The target is a BolA family transcriptional regulator from Pseudomonadota.

Target sequence: MSIIYKVIEEKIINKLKPDVLIISDVSHLHKGHKGVLGMDLDETHFDIKIVSDIFINKSRIERQRIIYKLLKKELDERIHALSLDLSTVREDESKKN

Starting minibinder sequence: MKTIELEVMGIKATLDVSEEGNHYSYWLRLPNGDQRELIIDRKDVPNEASLRELLEDVYREMQ

Here is the predicted structure of the unmutated complex.
Amino acid sequence: MSIIYKVIEEKIINKLKPDVLIISDVSHLHKGHKGVLGMDLDETHFDIKIVSDIFINKSRIERQRIIYKLLKKELDERIHALSLDLSTVREDESKKN
Amino acid sequence: MKTIELEVMGIKATLDVSEEGNHYSYWLRLPNGDQRELIIDRKDVPNEASLRELLEDVYREMQ
């Protein structure tokens, strides 16, 4: 169990009430890119898919800023990278074709 | 905010780049219409080569 994963999950559920939420700790996929001086740590890289109609009528920049503001503490303290897939329900259904 | 283009694994990727705090924010767009929003610690992207490597990983995850 990871502490940062749980915090991210709780914040997103409470604020965005998503129809779909998938959070992946992808830190292991980036270990080869840290170079000689880097140390491999868990919970530094997350891939997050959020499907929520909260995003209706919001630009991509507005959606990203919602996530940044929500997770600012975790970004400042531990998270090096977030990869975000942010869509409405309708947008997500369009991707499945 | 500025827009740059980089070739990622033979694909021309377009990025809108901005900064907030200790992070870069990227809006990645591929020619096929695929998109991803990225928030990356500035220290992890000290140069273009590091950015290209990160985008290659992102591209593979999108496939």

All structures here are computed, and each change in binding reflects how a predictive model rates the variant's interface, not a measurement.

## Variant 1: positions 37 and 41

The binder substitutions p.Glu37His/p.Asp41Ser are predicted to be damaging. In the parent sequence, both positions lie on the binder's fourth strand and make backbone hydrogen bonds to the target, Glu37 with Leu84 and Asp41 with His80. Glu37 also rests against the target's Arg60 and Gln64. Both new side chains could in principle keep the backbone pairing, yet the variant has no reliable modelled placement, and neither substitution can be singled out.

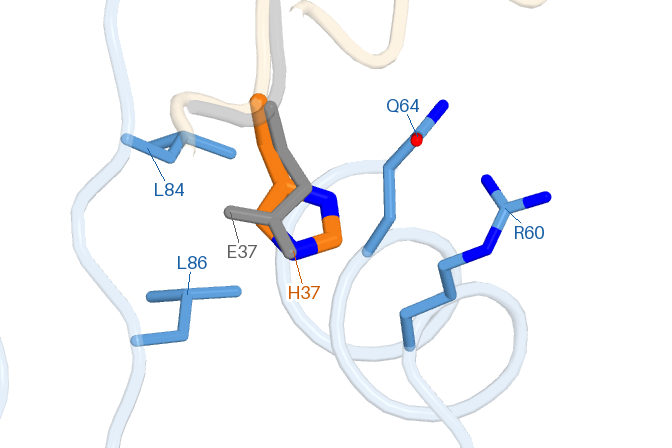
The site of p.Glu37His with target Arg60, Gln64, Leu84 and Leu86, showing the old side chain in gray, the new one in orange and target residues in blue. Here and below, any dashes link polar atoms that lie close in one sampled model; the text follows the consensus of the predictions, so the two can differ.

## Variant 2: positions 21 and 39

Severe damage is predicted for p.Gly21Phe/p.Ile39Leu. The binder's Ile39 nestles among target Gln64, Tyr68, Leu75, Leu82 and Leu84, a largely hydrophobic patch, and pairs its backbone with Leu82. Gly21, in a loop, only grazes target Tyr68. No dependable complex emerges. Leucine's different branching may fit the patch poorly, or the loop may need glycine's flexibility.

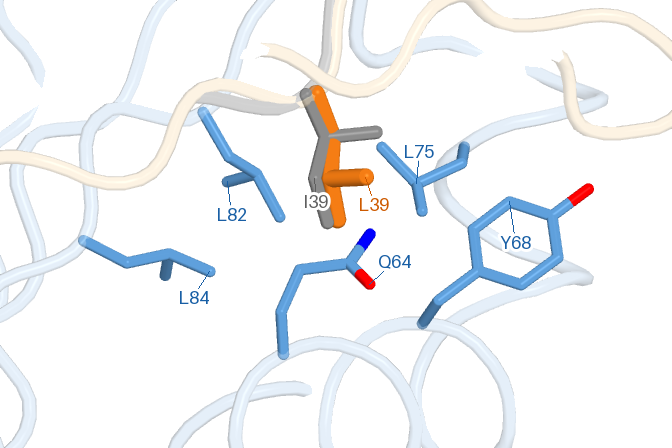
Binder p.Ile39Leu among target Gln64, Tyr68, Leu75, Leu82 and Leu84.

## Variant 3: positions 40 and 44

The pair p.Ile40Glu/p.Asp44Glu is predicted to be strongly damaging. On the binder's fourth strand, Ile40 contacts target Ala81, while Asp44 in the following loop hydrogen-bonds to target His80. The variant cannot be placed with confidence. Putting a charge against alanine's methyl group is a plausible cost, although the longer side chain at 44 may contribute.

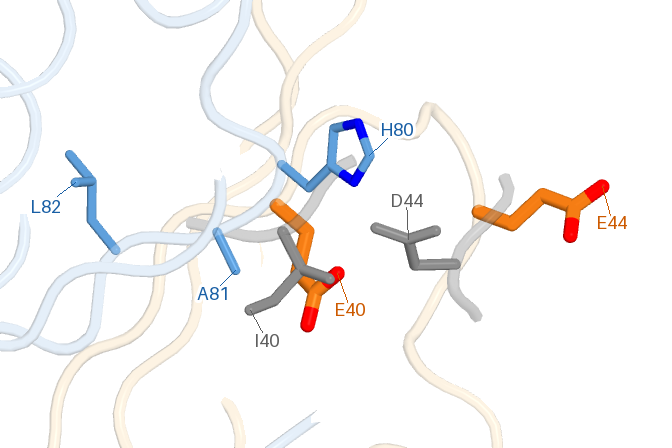
Binder p.Ile40Glu/p.Asp44Glu beside target His80, Ala81 and Leu82.

## Variant 4: position 61

On its own, p.Glu61Gln is predicted to be damaging. Glu61, on the binder's helix, lies near the target's similarly charged Asp47, so a neutral amide might be expected to relieve repulsion. Instead the modelled binding arrangement becomes uncertain, which the contacts do not explain.

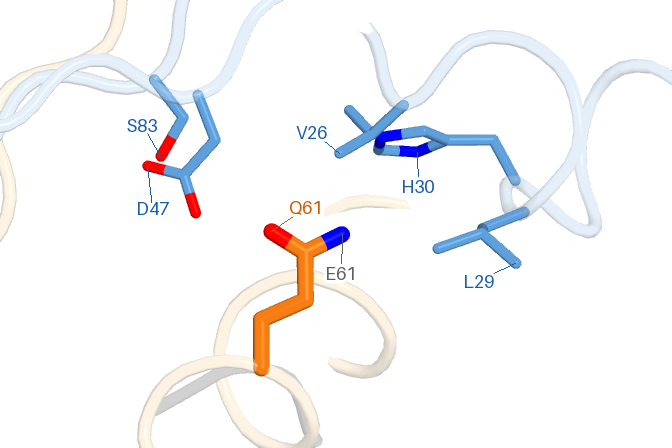
Binder p.Glu61Gln with target Val26, Leu29, His30, Asp47 and Ser83.

## Variant 5: positions 27 and 39

The substitutions p.Trp27Tyr/p.Ile39Phe are predicted to be tolerated, with little net change. On the binder's third strand, Tyr27 lies against target Arg60 as tryptophan did. Phe39 keeps the backbone pairing and most of the hydrophobic patch, trading target Leu75 for Ile67. The patch thus appears to have room for a phenyl ring. With no gain, the parent sequence stays.

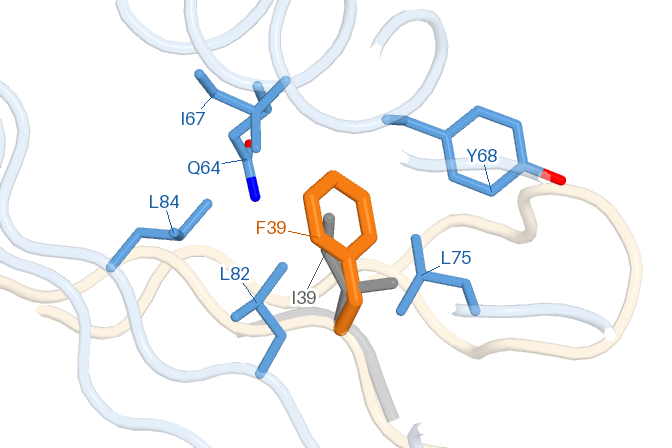
Binder p.Ile39Phe among target Gln64, Ile67, Tyr68, Leu75, Leu82 and Leu84.

## Variant 6: position 27

The prediction for p.Trp27Gln is advantageous. Glutamine keeps the contact with target Arg60 and also reaches target Ile61. Nearby, the binder's Leu28 backbone gains a hydrogen bond to Arg60 and its Gln35 settles against that residue, although binder Arg29 brings a like charge close. A slimmer side chain may let Arg60 approach the strand more closely. This variant becomes the parent sequence.

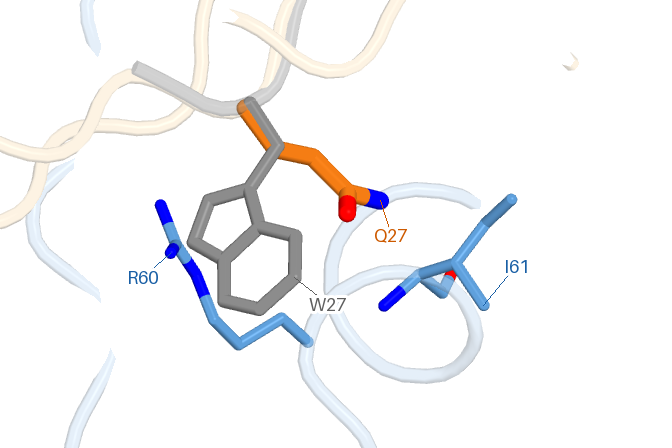
Binder p.Trp27Gln next to target Arg60 and Ile61.

## Variant 7: position 50

Introducing p.Ser50Tyr is predicted to be damaging. Ser50, on the binder's helix, has no lasting target contact, whereas tyrosine reaches target His33 and hydrogen-bonds to His45. However, binder Ser25 loses its hydrogen bond to target Gln64, and binder Arg36 its salt bridge to target Asp47. The new contacts seem to come at the expense of established ones.

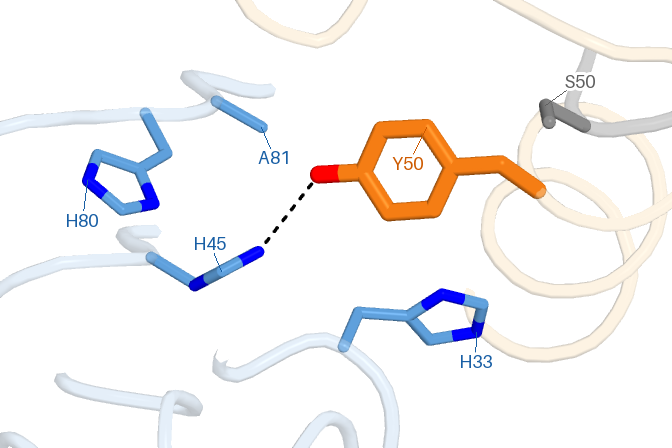
Binder p.Ser50Tyr with target His33, His45, His80 and Ala81.

## Variant 8: positions 44 and 57

Together, p.Asp44Lys/p.Asp57Asn are predicted to be advantageous. Lys44 still touches target His80 but lacks aspartate's hydrogen bond. On the binder's helix, Asn57 retains both the contact and the hydrogen bond with target His30. The contacts offer no clear reason for the gain, though making an acidic binder less negative may help. Both substitutions enter the parent sequence.

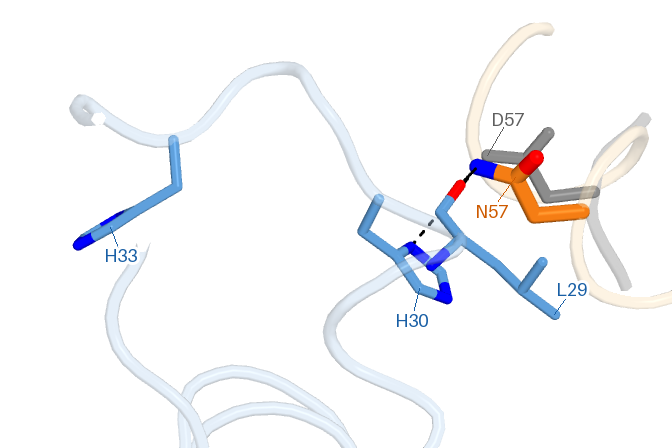
Binder p.Asp57Asn near target Leu29, His30 and His33.

## Variant 9: positions 37 and 44

For p.Glu37Asp/p.Lys44Met, the change is predicted to be tolerated, without benefit. The shorter Asp37 keeps the parent's salt bridge to target Arg60 and backbone bond to Leu84, but gives up close packing with Leu84 and Leu86. Met44 touches target His80 as lysine does, suggesting that a positive charge there is not essential. Neither is carried forward.

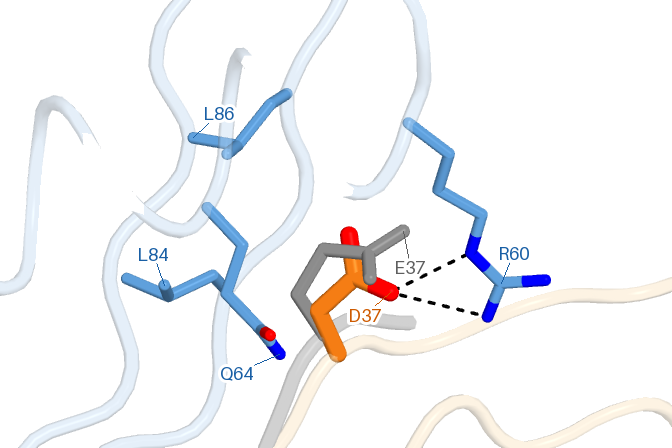
Binder p.Glu37Asp with target Arg60, Gln64, Leu84 and Leu86.

## Variant 10: positions 39 and 57

The combination p.Ile39Trp/p.Asn57Ala is predicted to be severely damaging, and yields no trustworthy complex. Tryptophan may be too large for the target patch around Tyr68 and Leu82 that accepted phenylalanine. Alanine, meanwhile, cannot make Asn57's side-chain hydrogen bond to target His30. Either or both could be responsible.

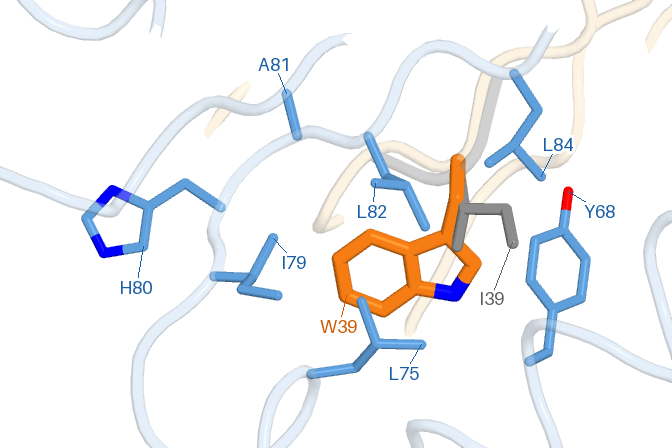
Binder p.Ile39Trp with target Tyr68, Leu75, Ile79, His80, Ala81, Leu82 and Leu84.

## Variant 11: positions 22 and 26

Although chemically modest, p.Asn22Ser/p.Tyr26Phe is predicted to be highly damaging. The binder's loop residue 22 only brushes the target, near Asp76, before and after, and strand residue 26 loses a faint contact with target Gln64. Further away, binder Arg36 leaves target Asp47 and Ser83 for a salt bridge with Asp85. The slight local changes explain little, so the effect may be indirect, through the binder's shape.

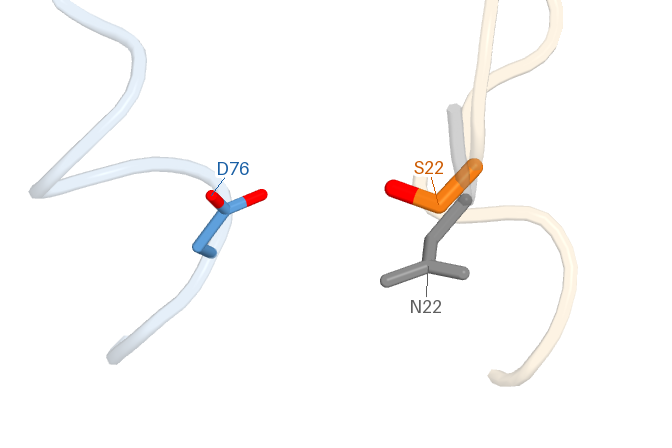
Binder p.Asn22Ser near target Asp76.

## Variant 12: positions 27 and 61

The substitutions p.Gln27Trp/p.Glu61Gln are predicted to be advantageous. The restored Trp27 lies against target Arg60. Gln61 replaces the repulsion from target Asp47 with a hydrogen bond, and adds Leu29 to its Val26 contact while giving up a bond to His30. Elsewhere, binder Asp16 gains a salt bridge to target Arg60, His23 a hydrogen bond to target Tyr68, and Leu54 a contact with target Ala81.

This sequence differs from variant 4 only by Lys44 and Asn57, so the predicted value of a substitution can depend on its background. Both changes are kept in the new parent sequence.

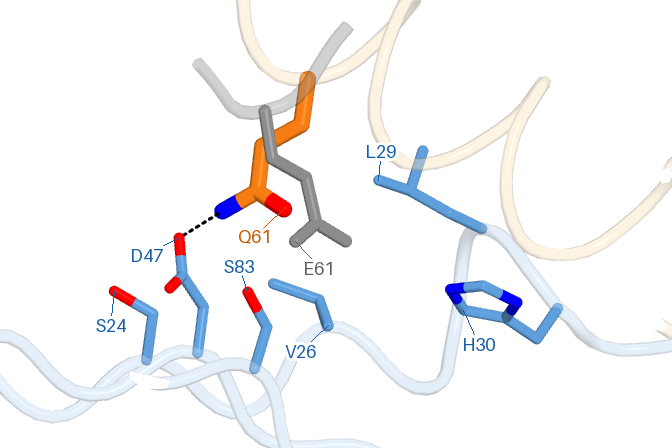
Binder p.Glu61Gln with target Ser24, Val26, Leu29, His30, Asp47 and Ser83.

## Variant 13: positions 50 and 53

A damaging effect is predicted for p.Ser50Tyr/p.Glu53Met. Neither helix position engages the target steadily in the parent sequence. Tyr50 now hydrogen-bonds to target His45 and Met53 meets target His30, but the binder loses Asp16's salt bridge to Arg60, Leu38's contact with Ser83 and Gln61's bond to Asp47.

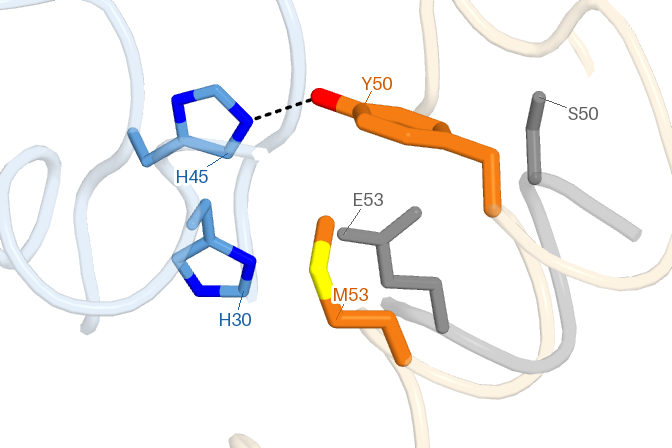
Binder p.Ser50Tyr/p.Glu53Met beside target His30 and His45.

## Variant 14: position 50

Applied alone to the current parent sequence, p.Ser50Tyr is again predicted to be damaging. Tyrosine reaches target His33 and His45, while binder Asp16 parts from target Arg60 and binder Gln61 from target Leu29. Every Tyr50 variant so far sheds contacts elsewhere, suggesting that the bulky ring nudges the binder out of its preferred position.

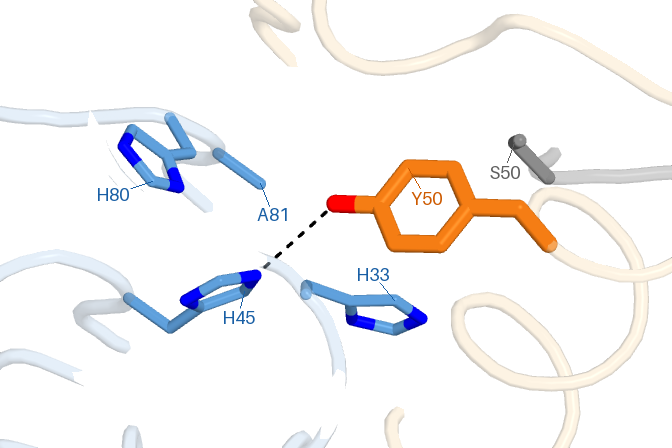
Binder p.Ser50Tyr with target His33, His45, His80 and Ala81.

## Variant 15: positions 36 and 38

The pair p.Arg36Lys/p.Leu38Tyr is predicted to be very damaging. On the fourth strand, Arg36 forms a salt bridge with target Asp47 and contacts Leu84. Lysine keeps the charge but does neither, merely skimming target Ser83. Tyr38 meets Ser83 as leucine did, yet the whole binder shifts. Losing arginine's broad guanidinium group or adding the ring's bulk could each cause this.

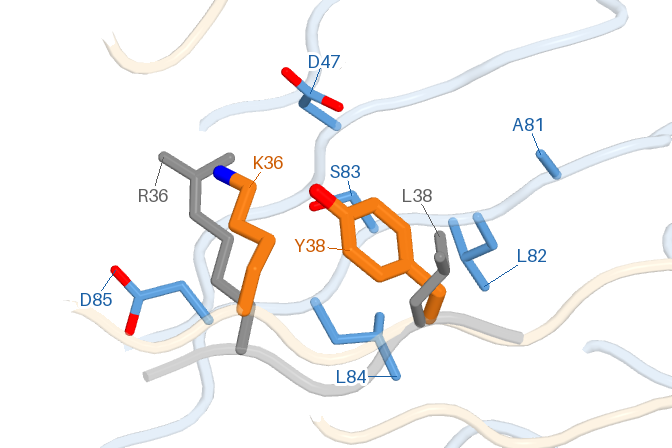
Binder p.Arg36Lys/p.Leu38Tyr with target Asp47, Ala81, Leu82, Ser83, Leu84 and Asp85.

## Variant 16: position 41

The substitution p.Asp41Pro is predicted to be damaging. Proline touches target Leu75 and His80, but the backbone hydrogen bond to His80 disappears, consistent with proline having no amide hydrogen to donate. Binder Glu20 and His23 also lose interactions with target Tyr68. New contacts elsewhere apparently do not compensate for loosening this end of the strand pairing.

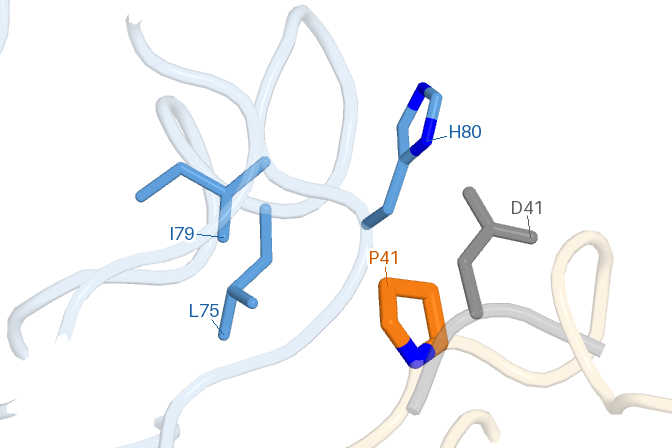
Binder p.Asp41Pro beside target Leu75, Ile79 and His80.

## Variant 17: position 36

By itself, p.Arg36Asn is predicted to be severely damaging. Asparagine hydrogen-bonds to target Ser83 and the Leu84 backbone, but being short and neutral it cannot replace the salt bridge to Asp47. Binder Gln61 also loses Asp47, and binder Asp16 loses Arg60. Together with the lysine variant, this suggests that arginine's reach and geometry matter as well as its charge.

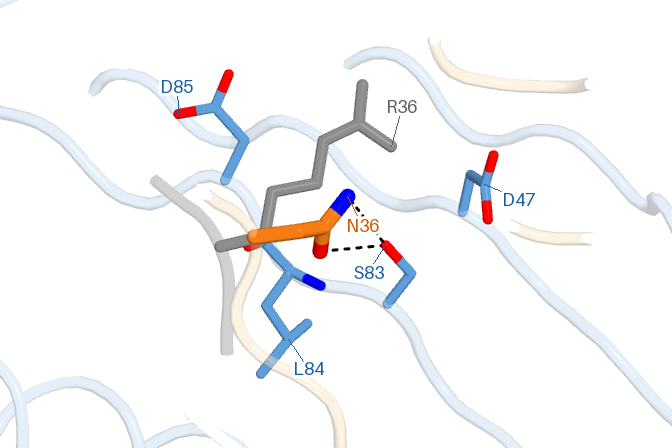
Binder p.Arg36Asn with target Asp47, Ser83, Leu84 and Asp85.

## Variant 18: position 37

The change p.Glu37Thr is predicted to be tolerated, with about the same result as the parent sequence, which is retained. Threonine gives up the salt bridge to target Arg60 but hydrogen-bonds to Gln64 and keeps the backbone bond to Leu84. Its branched side chain suits a strand, which may help offset that loss and others at binder Glu20 and Ile39.

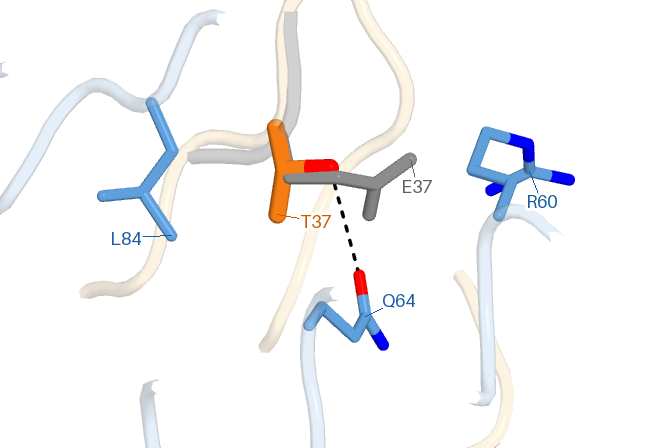
Binder p.Glu37Thr with target Arg60, Gln64 and Leu84.

## The resulting design

The best design overall is variant 12: MKTIELEVMGIKATLDVSEEGNHYSYWLRLPNGDQRELIIDRKKVPNEASLRELLENVYRQMQ

It carries p.Asp44Lys/p.Asp57Asn/p.Glu61Gln, with Trp27 back as it began. Its modelled interface is confident and predicted to be far better than the starting one.

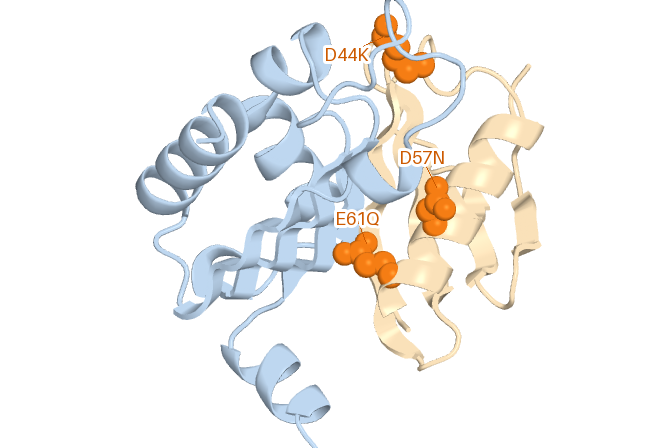
The final complex, with the target in pale blue, the binder in pale orange and side chains that differ from the start as orange spheres.

## What the predictions favor

The predictions favor a binder strand whose positions 37, 39 and 41 pair through the backbone with target Leu84, Leu82 and His80. Position 39 suits isoleucine or phenylalanine in the patch around target Tyr68, and position 36 favors arginine facing target Asp47. Position 37 is more permissive, accepting glutamate, aspartate or threonine. Around this strand, binder Asp16 and Trp27 engage target Arg60, while Glu20 and His23 engage target Tyr68.

On the binder's helix, neutral amides at 57 and 61 are favored toward target His30 and Asp47, in combination with Lys44 beside target His80. The predictions argue against proline at 41, tyrosine at 50 and asparagine at 36. Lysine at 36, leucine or tryptophan at 39 and glutamate at 40 also warrant caution, although each appears only alongside another substitution.